# Substitutions in a minibinder against a DUF2750 protein

The target is a DUF2750 domain-containing protein from *Pseudoalteromonas*.

Target sequence: MSEHLERINDFVNQLKHSQQAFVLSSESGLLIAQSEFNDERDALLIWSSSEMAQQQCKGEWQHFNVIEINFDDVVDLLPHLREDELLIGLDLSDEQIAIELEADSLLEALSND

Starting binder sequence: NRFFVDATPEIDPSESLADFFDKARAILRGYSKGQRREAMRILIGEFLEARARYLAELARAAQ

Here is the predicted structure of the unmutated complex.
């Protein structure tokens, strides 16, 4: 199984277990970053733990706040990311780039199994 | 001020995010695609911040 798919599965399992995920927000809105793989796309960043999200609140992102969102809100968010042509980026850290995927792909994974 | 809103959607943090989206989308119907995308990002952030505070207050009240 590829590392990419394994990381997606880990995020999905963690979210189903904890019933929560985390995003960053400031007065300018939710944090969106340019895709590492397609410079014509952007991704909404989301984390499986508040610690991982908090570690990114530095440098140019030092004014962002970590916001906890529950499972139902994640599910509600994903169709609207598709409308805005946004990818979703999972678990960005200093060691690894975010795992990027289409919002519909994550929604299907959360709705199954 | 870049706030484009004489008619900002009311934030009710007890409602679903999907219902909030429907209200916000209706208010932004006359805006360009780029303006709607930027505005929704800001409005979603505001809603989720209010919702996180609301859920924390509910948890505190249940003690």
């Amino acid at each position: 199984m590829s590392e990419h798919l394994e990381r997606i599965n880990d995020f999905v399992n963690q979210l189903k277990h904890s019933q929560q995920a985390f995003v960053l927000s400031s007065e300018s809105g939710l944090l969106i970053a340019q895709s590492e793989f397609n410079d014509e796309r952007d991704a909404l960043l989301i984390w499986s733990s508040s610690e991982m999200a908090q570690q990114q609140c530095k440098g140019e992102w030092q004014h962002f706040n970590v916001i906890e969102i529950n499972f139902d809100d994640v599910v509600d968010l994903l169709p609207h990311l598709r409308e805005d042509e946004l990818l979703i980026g999972l678990d960005l850290s200093d060691e690894q780039i975010a795992i990027e995927l289409e919002a519909d792909s994550l929604l299907e994974a959360l709705s199954n199994d | 001020n870049r706030f484009f809103v004489d008619a900002t959607p009311e934030i009710d943090p007890s409602e679903s995010l999907a219902d909030f989206f429907d209200k916000a989308r209706a208010i932004l119907r006359g805006y360009s695609k780029g303006q709607r995308r930027e505005a929704m990002r800001i409005l979603i952030g505001e809603f989720l911040e209010a919702r996180a505070r609301y859920l924390a207050e509910l948890a505190r009240a249940a003690q």

All structures and changes in binding described here are computed predictions, not measurements.

## Design 1: p.Leu43Phe

The model suggests that p.Leu43Phe leaves affinity for the target higher than before. Position 43 lies in the binder's second helix, and neither leucine nor phenylalanine makes a lasting contact with the target. Elsewhere, binder Arg51 stops packing against target Asp73, although their salt bridge remains. These contacts do not explain the gain, which may arise indirectly from how the larger ring fits within the binder. This variant becomes the working design.

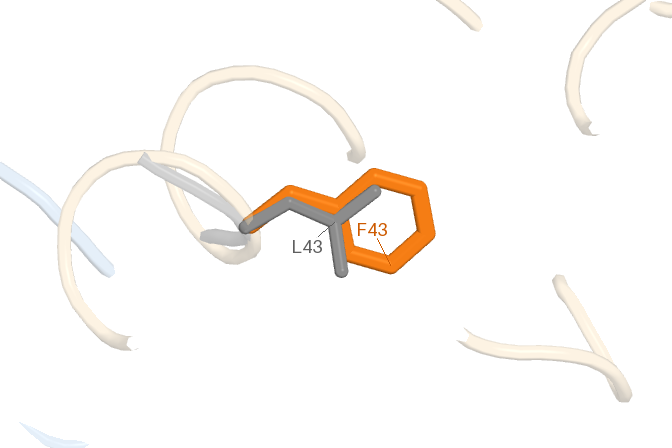
Close-up of p.Leu43Phe, with the old side chain gray and the new one orange; target residues, otherwise blue, are too distant to appear. Each close-up shows one of several predicted models, with close polar atoms joined by dashes; the text follows the consensus of the predictions, so the two can differ.

## Design 2: p.Glu49Arg

With p.Glu49Arg, the binder is predicted to hold the target about as strongly as before. Glu49, in the binder's second helix, rests against target Ile67, and arginine does the same. Both side chains have methylene groups that can lie against a hydrophobic neighbor, which may be why reversing the charge matters so little. The working design keeps Glu49.

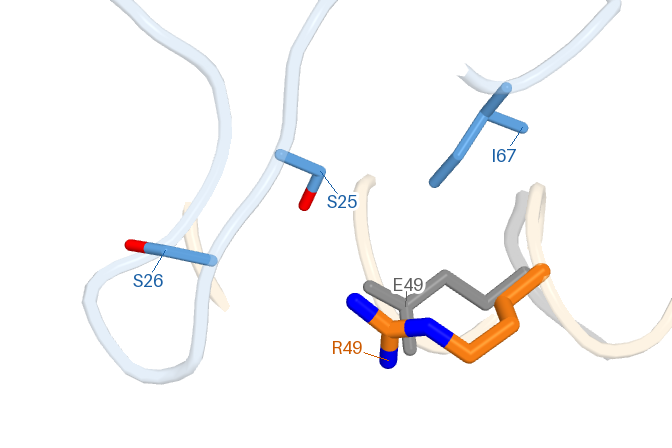
The p.Glu49Arg substitution beside target Ser25, Ser26 and Ile67.

## Design 3: p.Leu17Phe

The computed result for p.Leu17Phe is much weaker binding. Leu17, in the binder's first helix, fits against Asp73, Asp76 and Leu77 on a target helix. Phenylalanine still meets the aspartates but loses Leu77, the hydrophobic member of the group. Binder Met40 and Ile44 also lose their packing against target His80.

A new hydrogen bond from binder Arg25 to target His80 and new packing of binder Arg37 against target Leu86 evidently do not compensate. The broad, rigid ring probably fits poorly where leucine sat and disturbs the surrounding interface. Leu17 is retained.

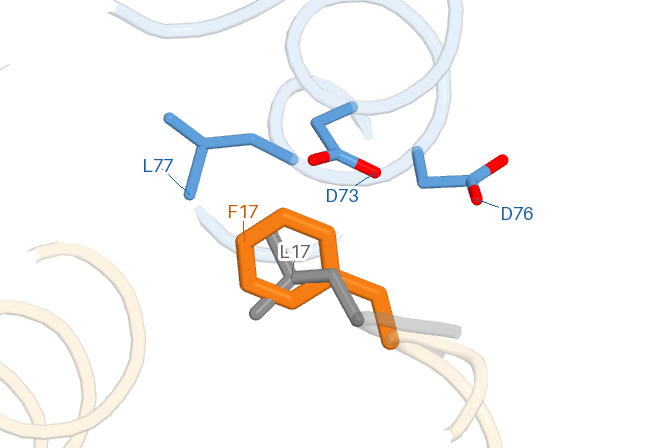
The p.Leu17Phe substitution with target Asp73, Asp76 and Leu77.

## Design 4: p.Leu17His

The model suggests that p.Leu17His leaves affinity far below that of the working design. Histidine packs against target Asp73 and Asp76 and forms hydrogen bonds to them, while binder Arg25 gains a hydrogen bond to target His80. As with phenylalanine, however, the contact with target Leu77 disappears, and binder Met40 and Ile44 no longer rest against His80.

Rings of quite different polarity thus cause the same losses. The likely inference is that this site needs leucine's aliphatic shape, and that added hydrogen bonds cannot replace it. Leu17 stays.

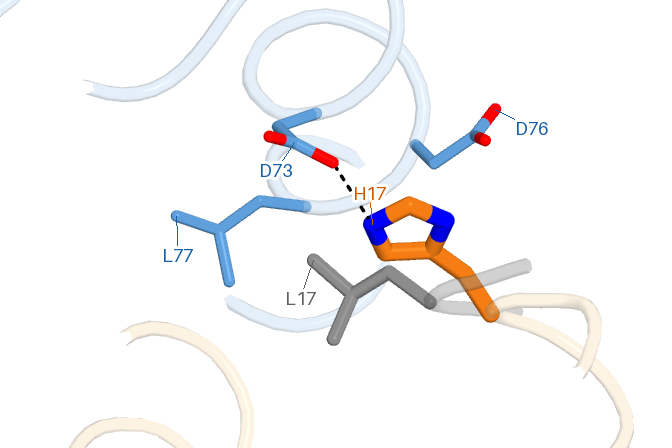
The p.Leu17His substitution with target Asp73, Asp76 and Leu77.

## Design 5: p.Ile44His

If the binder carries p.Ile44His, it is expected to bind much less strongly. Ile44 projects from the binder's second helix onto target Leu30, Leu77 and His80, a largely hydrophobic patch. The histidine variant cannot be placed reliably on the target, so its contacts are unknown. One plausible explanation is that a polar imidazole pays a penalty for leaving water and finds no hydrogen-bonding partner in the leucine side chains. The working design keeps Ile44.

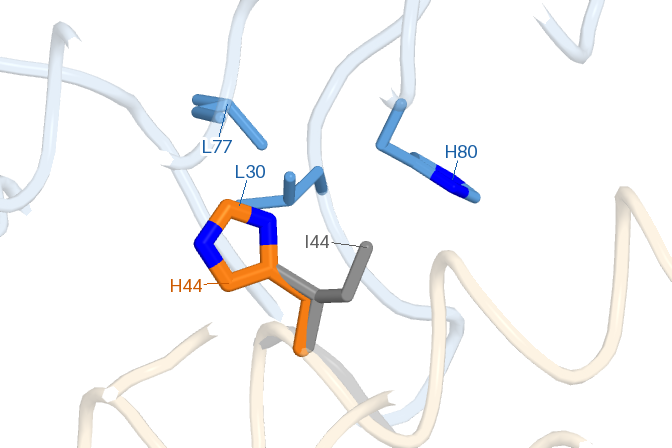
The p.Ile44His variant superimposed on the working design's pose, with target Leu30, Leu77 and His80.

## Design 6: p.Arg41Val

For p.Arg41Val, the calculation gives weaker binding. Arg41, in the binder's second helix, hydrogen-bonds to the backbone of target Leu30 through both its side chain and its main chain, and lies against target Ile32. Valine preserves the main-chain bond and packs against target Gly29, Leu30 and Ile32, but cannot supply the side-chain bond. Binder Arg37 gains packing against target Asp42 and Leu86.

More packing therefore need not improve a design. The cost may come from placing a nonpolar, β-branched side chain in a helix so close to the target's backbone. Arg41 is retained.

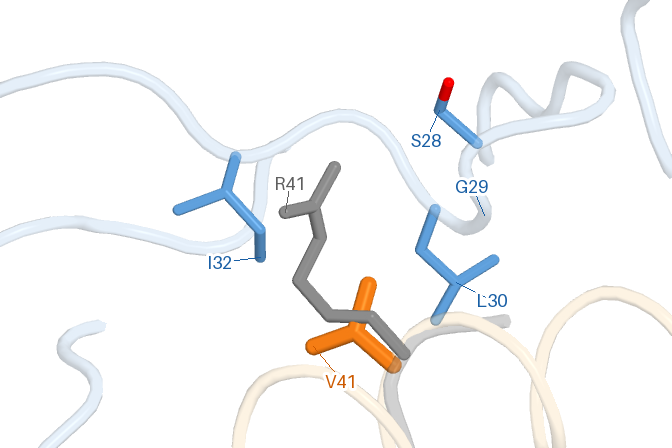
The p.Arg41Val substitution beside target Ser28, Gly29, Leu30 and Ile32.

## Design 7: p.Arg51Met

According to the model, p.Arg51Met leaves affinity much lower than before. Arg51, in the binder's second helix, forms a salt bridge with target Asp73. Methionine is long enough to touch that aspartate but has no charge to pair with it. Although binder Arg37 gains contact with target Leu86, the size of the loss suggests that the ion pair is an important anchor. The working design keeps Arg51.

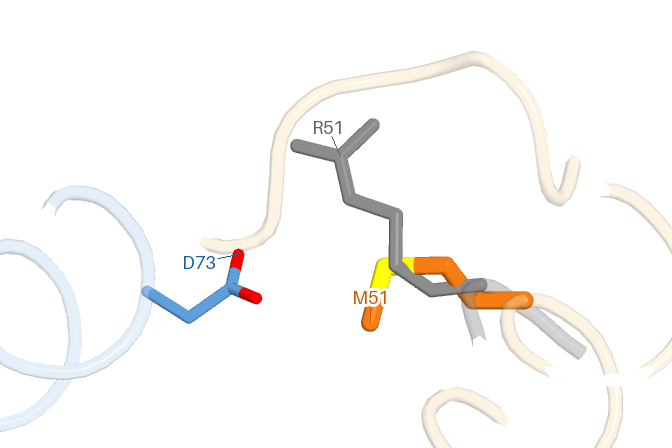
The p.Arg51Met substitution opposite target Asp73.

## Design 8: p.Arg37Tyr

A binder with p.Arg37Tyr is predicted to bind about as strongly as the working design. Arg37, in the binder's second helix, lies against target Asp84. Tyrosine keeps that contact and also reaches target Leu86. The added hydrophobic contact may be worth little, or it may be offset by removing a positive charge near an acidic surface. The substitution is not carried forward.

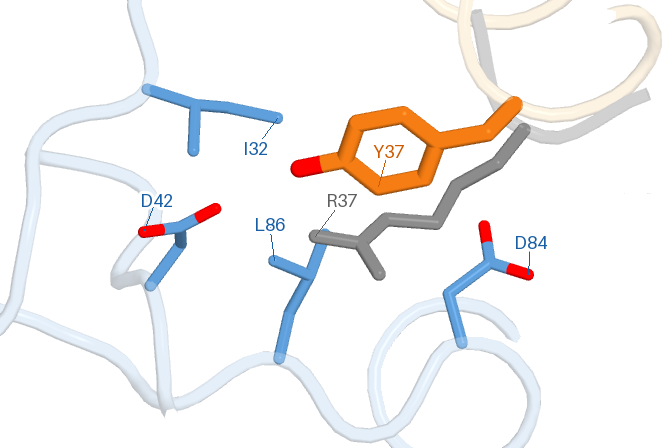
The p.Arg37Tyr substitution among target Ile32, Asp42, Asp84 and Leu86.

## Design 9: p.Ala18Glu

Computed binding is essentially unaltered by p.Ala18Glu. Ala18, in the binder's first helix, only grazes target Asp76, and glutamate brings a second negative charge close to that residue. Like charges repel, but a flexible side chain may remain exposed to water, which would screen the repulsion. With nothing gained, Ala18 stays.

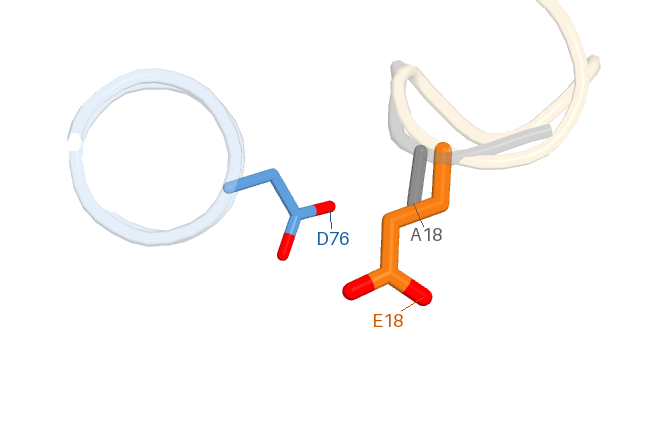
The p.Ala18Glu substitution near target Asp76.

## Design 10: p.Arg41Asn

The model suggests that p.Arg41Asn leaves affinity roughly where it was. Asparagine rests against target Gly29, giving up arginine's hydrogen bonds to target Leu30 and its packing against target Ile32. Binder Arg37 gains contact with target Leu86.

This result limits what can be concluded from p.Arg41Val. Asparagine loses more of the original contacts yet fares better, so the missing hydrogen bond alone is unlikely to explain valine's penalty. Valine's branching or lack of polarity remains a possible cause. The working design keeps Arg41.

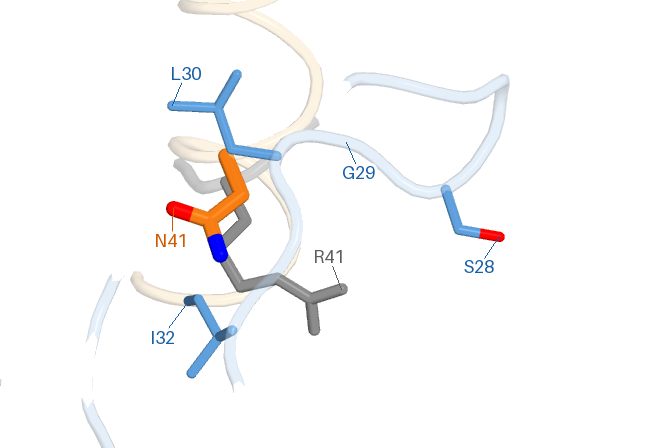
The p.Arg41Asn substitution beside target Ser28, Gly29, Leu30 and Ile32.

## Design 11: p.Ser16Lys

With p.Ser16Lys, the binder is expected to bind about as strongly as before. Ser16 sits in the binder loop leading into the first helix and makes only glancing contact with target Asp76. Lysine could in principle pair with that carboxylate, but its contact is just as marginal and no salt bridge appears. Ser16 is retained.

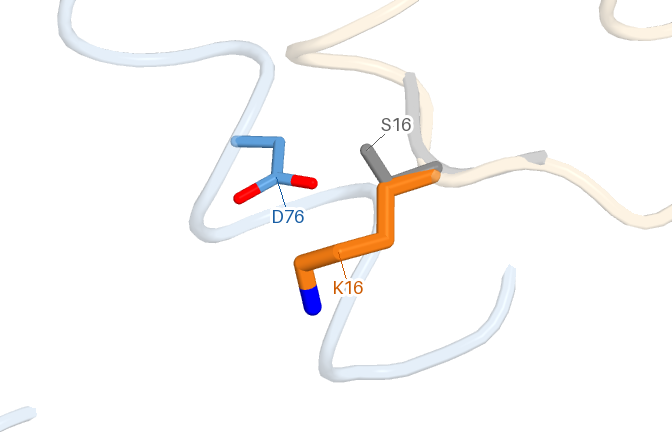
The p.Ser16Lys substitution near target Asp76.

## Design 12: p.Arg25His

The calculation for p.Arg25His shows little change in binding. Arg25, in the binder's first helix, forms a salt bridge with target Glu83. The shorter, mostly neutral histidine loses this bridge and merely brushes target His80 and Glu83. Comparison with p.Arg51Met suggests that salt bridges differ greatly in value, and that this one is dispensable. The working design keeps Arg25.

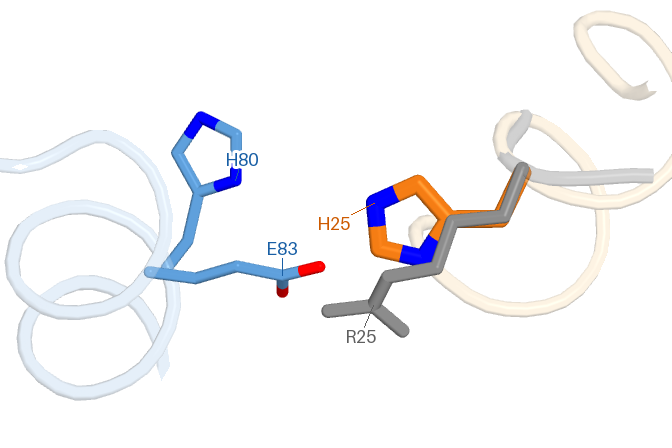
The p.Arg25His substitution with target His80 and Glu83.

## Design 13: p.Phe21Trp

In the model, p.Phe21Trp leaves affinity lower than before. Phe21, in the binder's first helix, lies against target Leu77 and His80, whereas tryptophan meets target Pro79 and His80. Binder Ile44 also loses its contacts with target Leu77 and His80.

Binder Arg37 and Arg51 gain packing against target Leu86 and Asp73, respectively, without making up the difference. The larger indole probably keeps Ile44 from seating on the hydrophobic patch. The substitution is set aside.

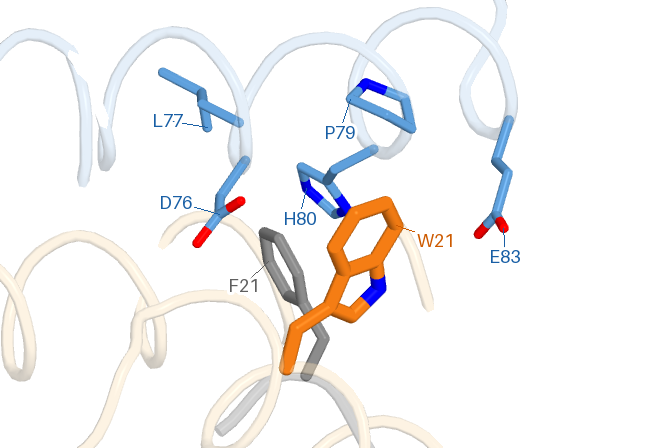
The p.Phe21Trp substitution among target Asp76, Leu77, Pro79, His80 and Glu83.

## Design 14: p.Phe21Leu

If the binder carries p.Phe21Leu, it is predicted to bind more strongly. Leucine gives up the ring's packing against target Leu77 and His80, and only lightly touches target Asp76 and His80. No new packing or bond accounts for the gain.

The outcomes at this position do follow size, with leucine ahead of phenylalanine and phenylalanine ahead of tryptophan. A smaller side chain may let its neighbors settle more comfortably against the target. The substitution joins p.Leu43Phe in the working design.

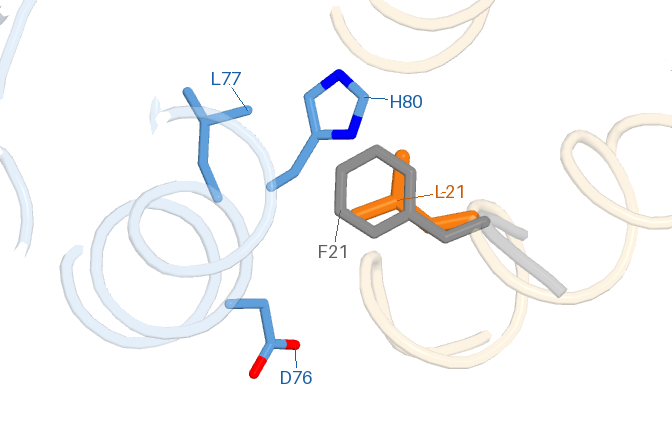
The p.Phe21Leu substitution with target Asp76, Leu77 and His80.

## Design 15: p.Glu49Arg

Computed against the updated working design, p.Glu49Arg again leaves binding about the same. Arginine, like glutamate, lies against target Ile67, and this time binder Arg37 also gains packing against target Asp42. Agreement between the two backgrounds supports the inference that the sign of the charge at position 49 is unimportant. Glu49 stays.

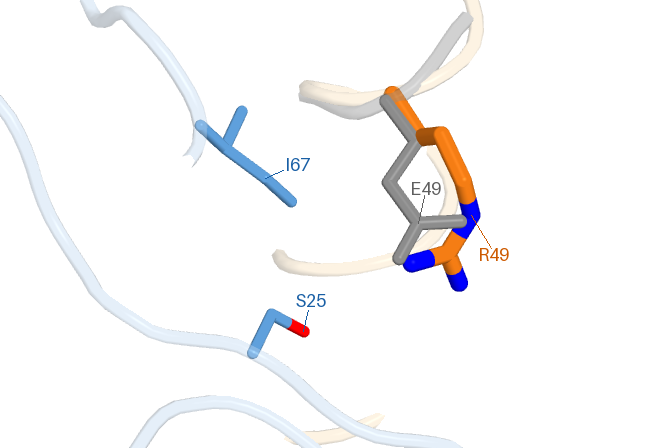
The p.Glu49Arg substitution beside target Ser25 and Ile67.

## Design 16: p.Gln35Glu

The model suggests that p.Gln35Glu leaves affinity about where it was. Neither residue at this position in the binder's second helix maintains contact with the target. The added negative charge is presumably too far from the target's acidic groups to matter. Gln35 is retained.

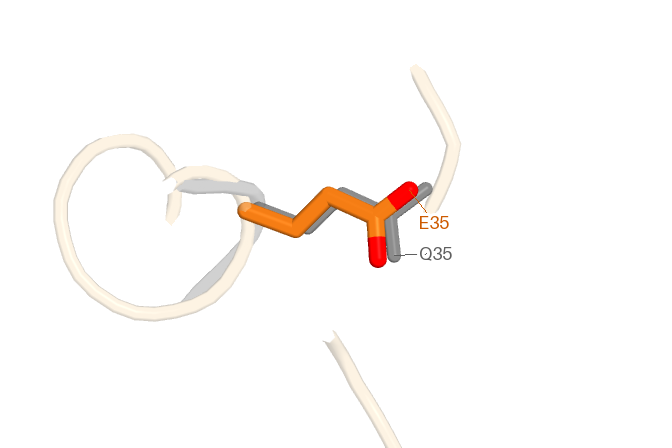
The p.Gln35Glu substitution, with no target residue near enough to be shown.

## Design 17: p.Ala52Ser

With p.Ala52Ser, the binder is expected to hold the target about equally well. Ala52, in the binder's second helix, just reaches Ile67 and Glu68 on a target strand. Serine makes the same faint contacts, and its hydroxyl forms no hydrogen bond across the interface, which is consistent with the neutral result. Ala52 stays.

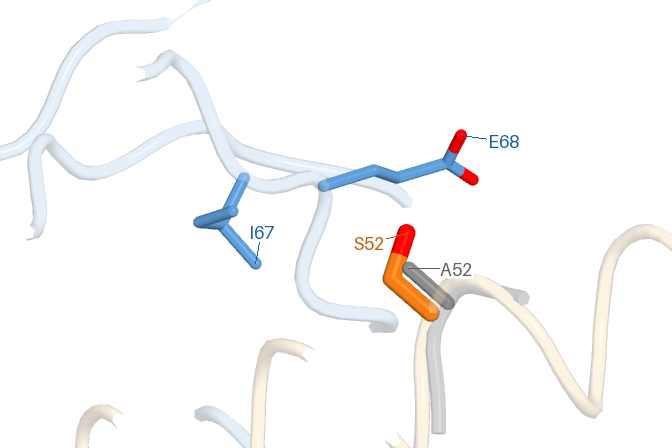
The p.Ala52Ser substitution near target Ile67 and Glu68.

## Design 18: p.Glu49Leu

The computed result for p.Glu49Leu is essentially unaltered binding. Leucine might seem a natural partner for target Ile67, but it only skims the residue that glutamate packs against. Acidic, basic and hydrophobic side chains all perform similarly at binder position 49, which suggests that it contributes little. The working design keeps Glu49.

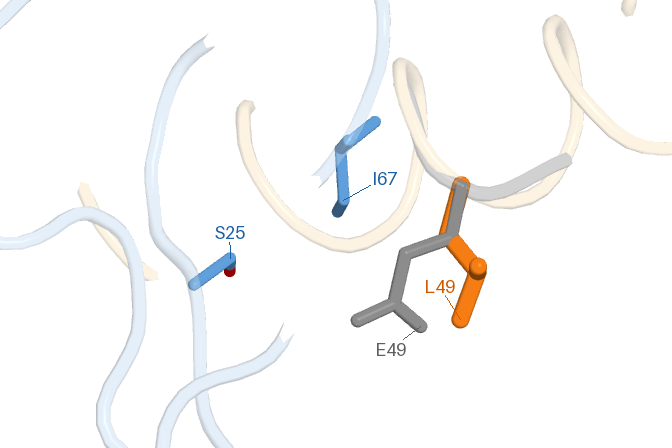
The p.Glu49Leu substitution beside target Ser25 and Ile67.

## The resulting design

The best design combines p.Phe21Leu and p.Leu43Phe. It is predicted to bind more tightly than the starting binder, and its interface is modelled with confidence.

Final binder sequence: NRFFVDATPEIDPSESLADFLDKARAILRGYSKGQRREAMRIFIGEFLEARARYLAELARAAQ

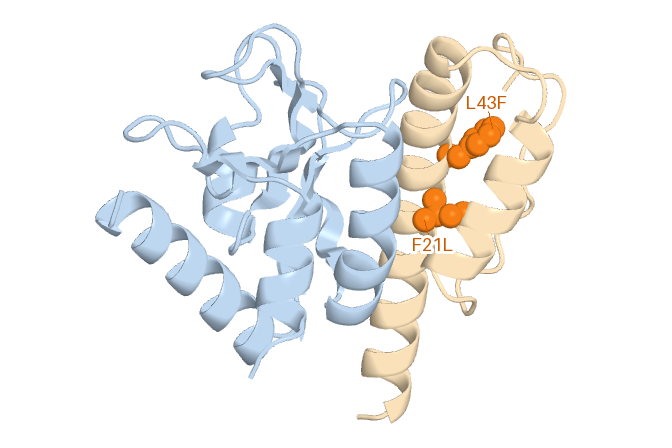
The whole final complex, with the target pale blue, the binder pale orange and the side chains that differ from the start as orange spheres.

## What this target wants from a binder

The predictions favor aliphatic side chains against the target surface around Leu77 and His80. Binder Leu17 and Ile44 appear to carry this part of the interface, with binder Met40 also resting against target His80. Alongside, they favor arginine at binder position 51, paired with target Asp73. Leucine is preferred to aromatic residues at binder position 21, and phenylalanine to leucine at position 43, although direct contacts explain neither gain.

Binder positions 16, 18, 25, 35, 37, 49 and 52 tolerate the substitutions tried without benefiting, and position 41 accepts either arginine or asparagine. The predictions argue against phenylalanine or histidine at 17, tryptophan at 21, valine at 41, histidine at 44 and an uncharged methionine at 51. More generally, they disfavor designs that add contacts elsewhere while giving up packing against target Leu77 and His80 or the salt bridge to target Asp73.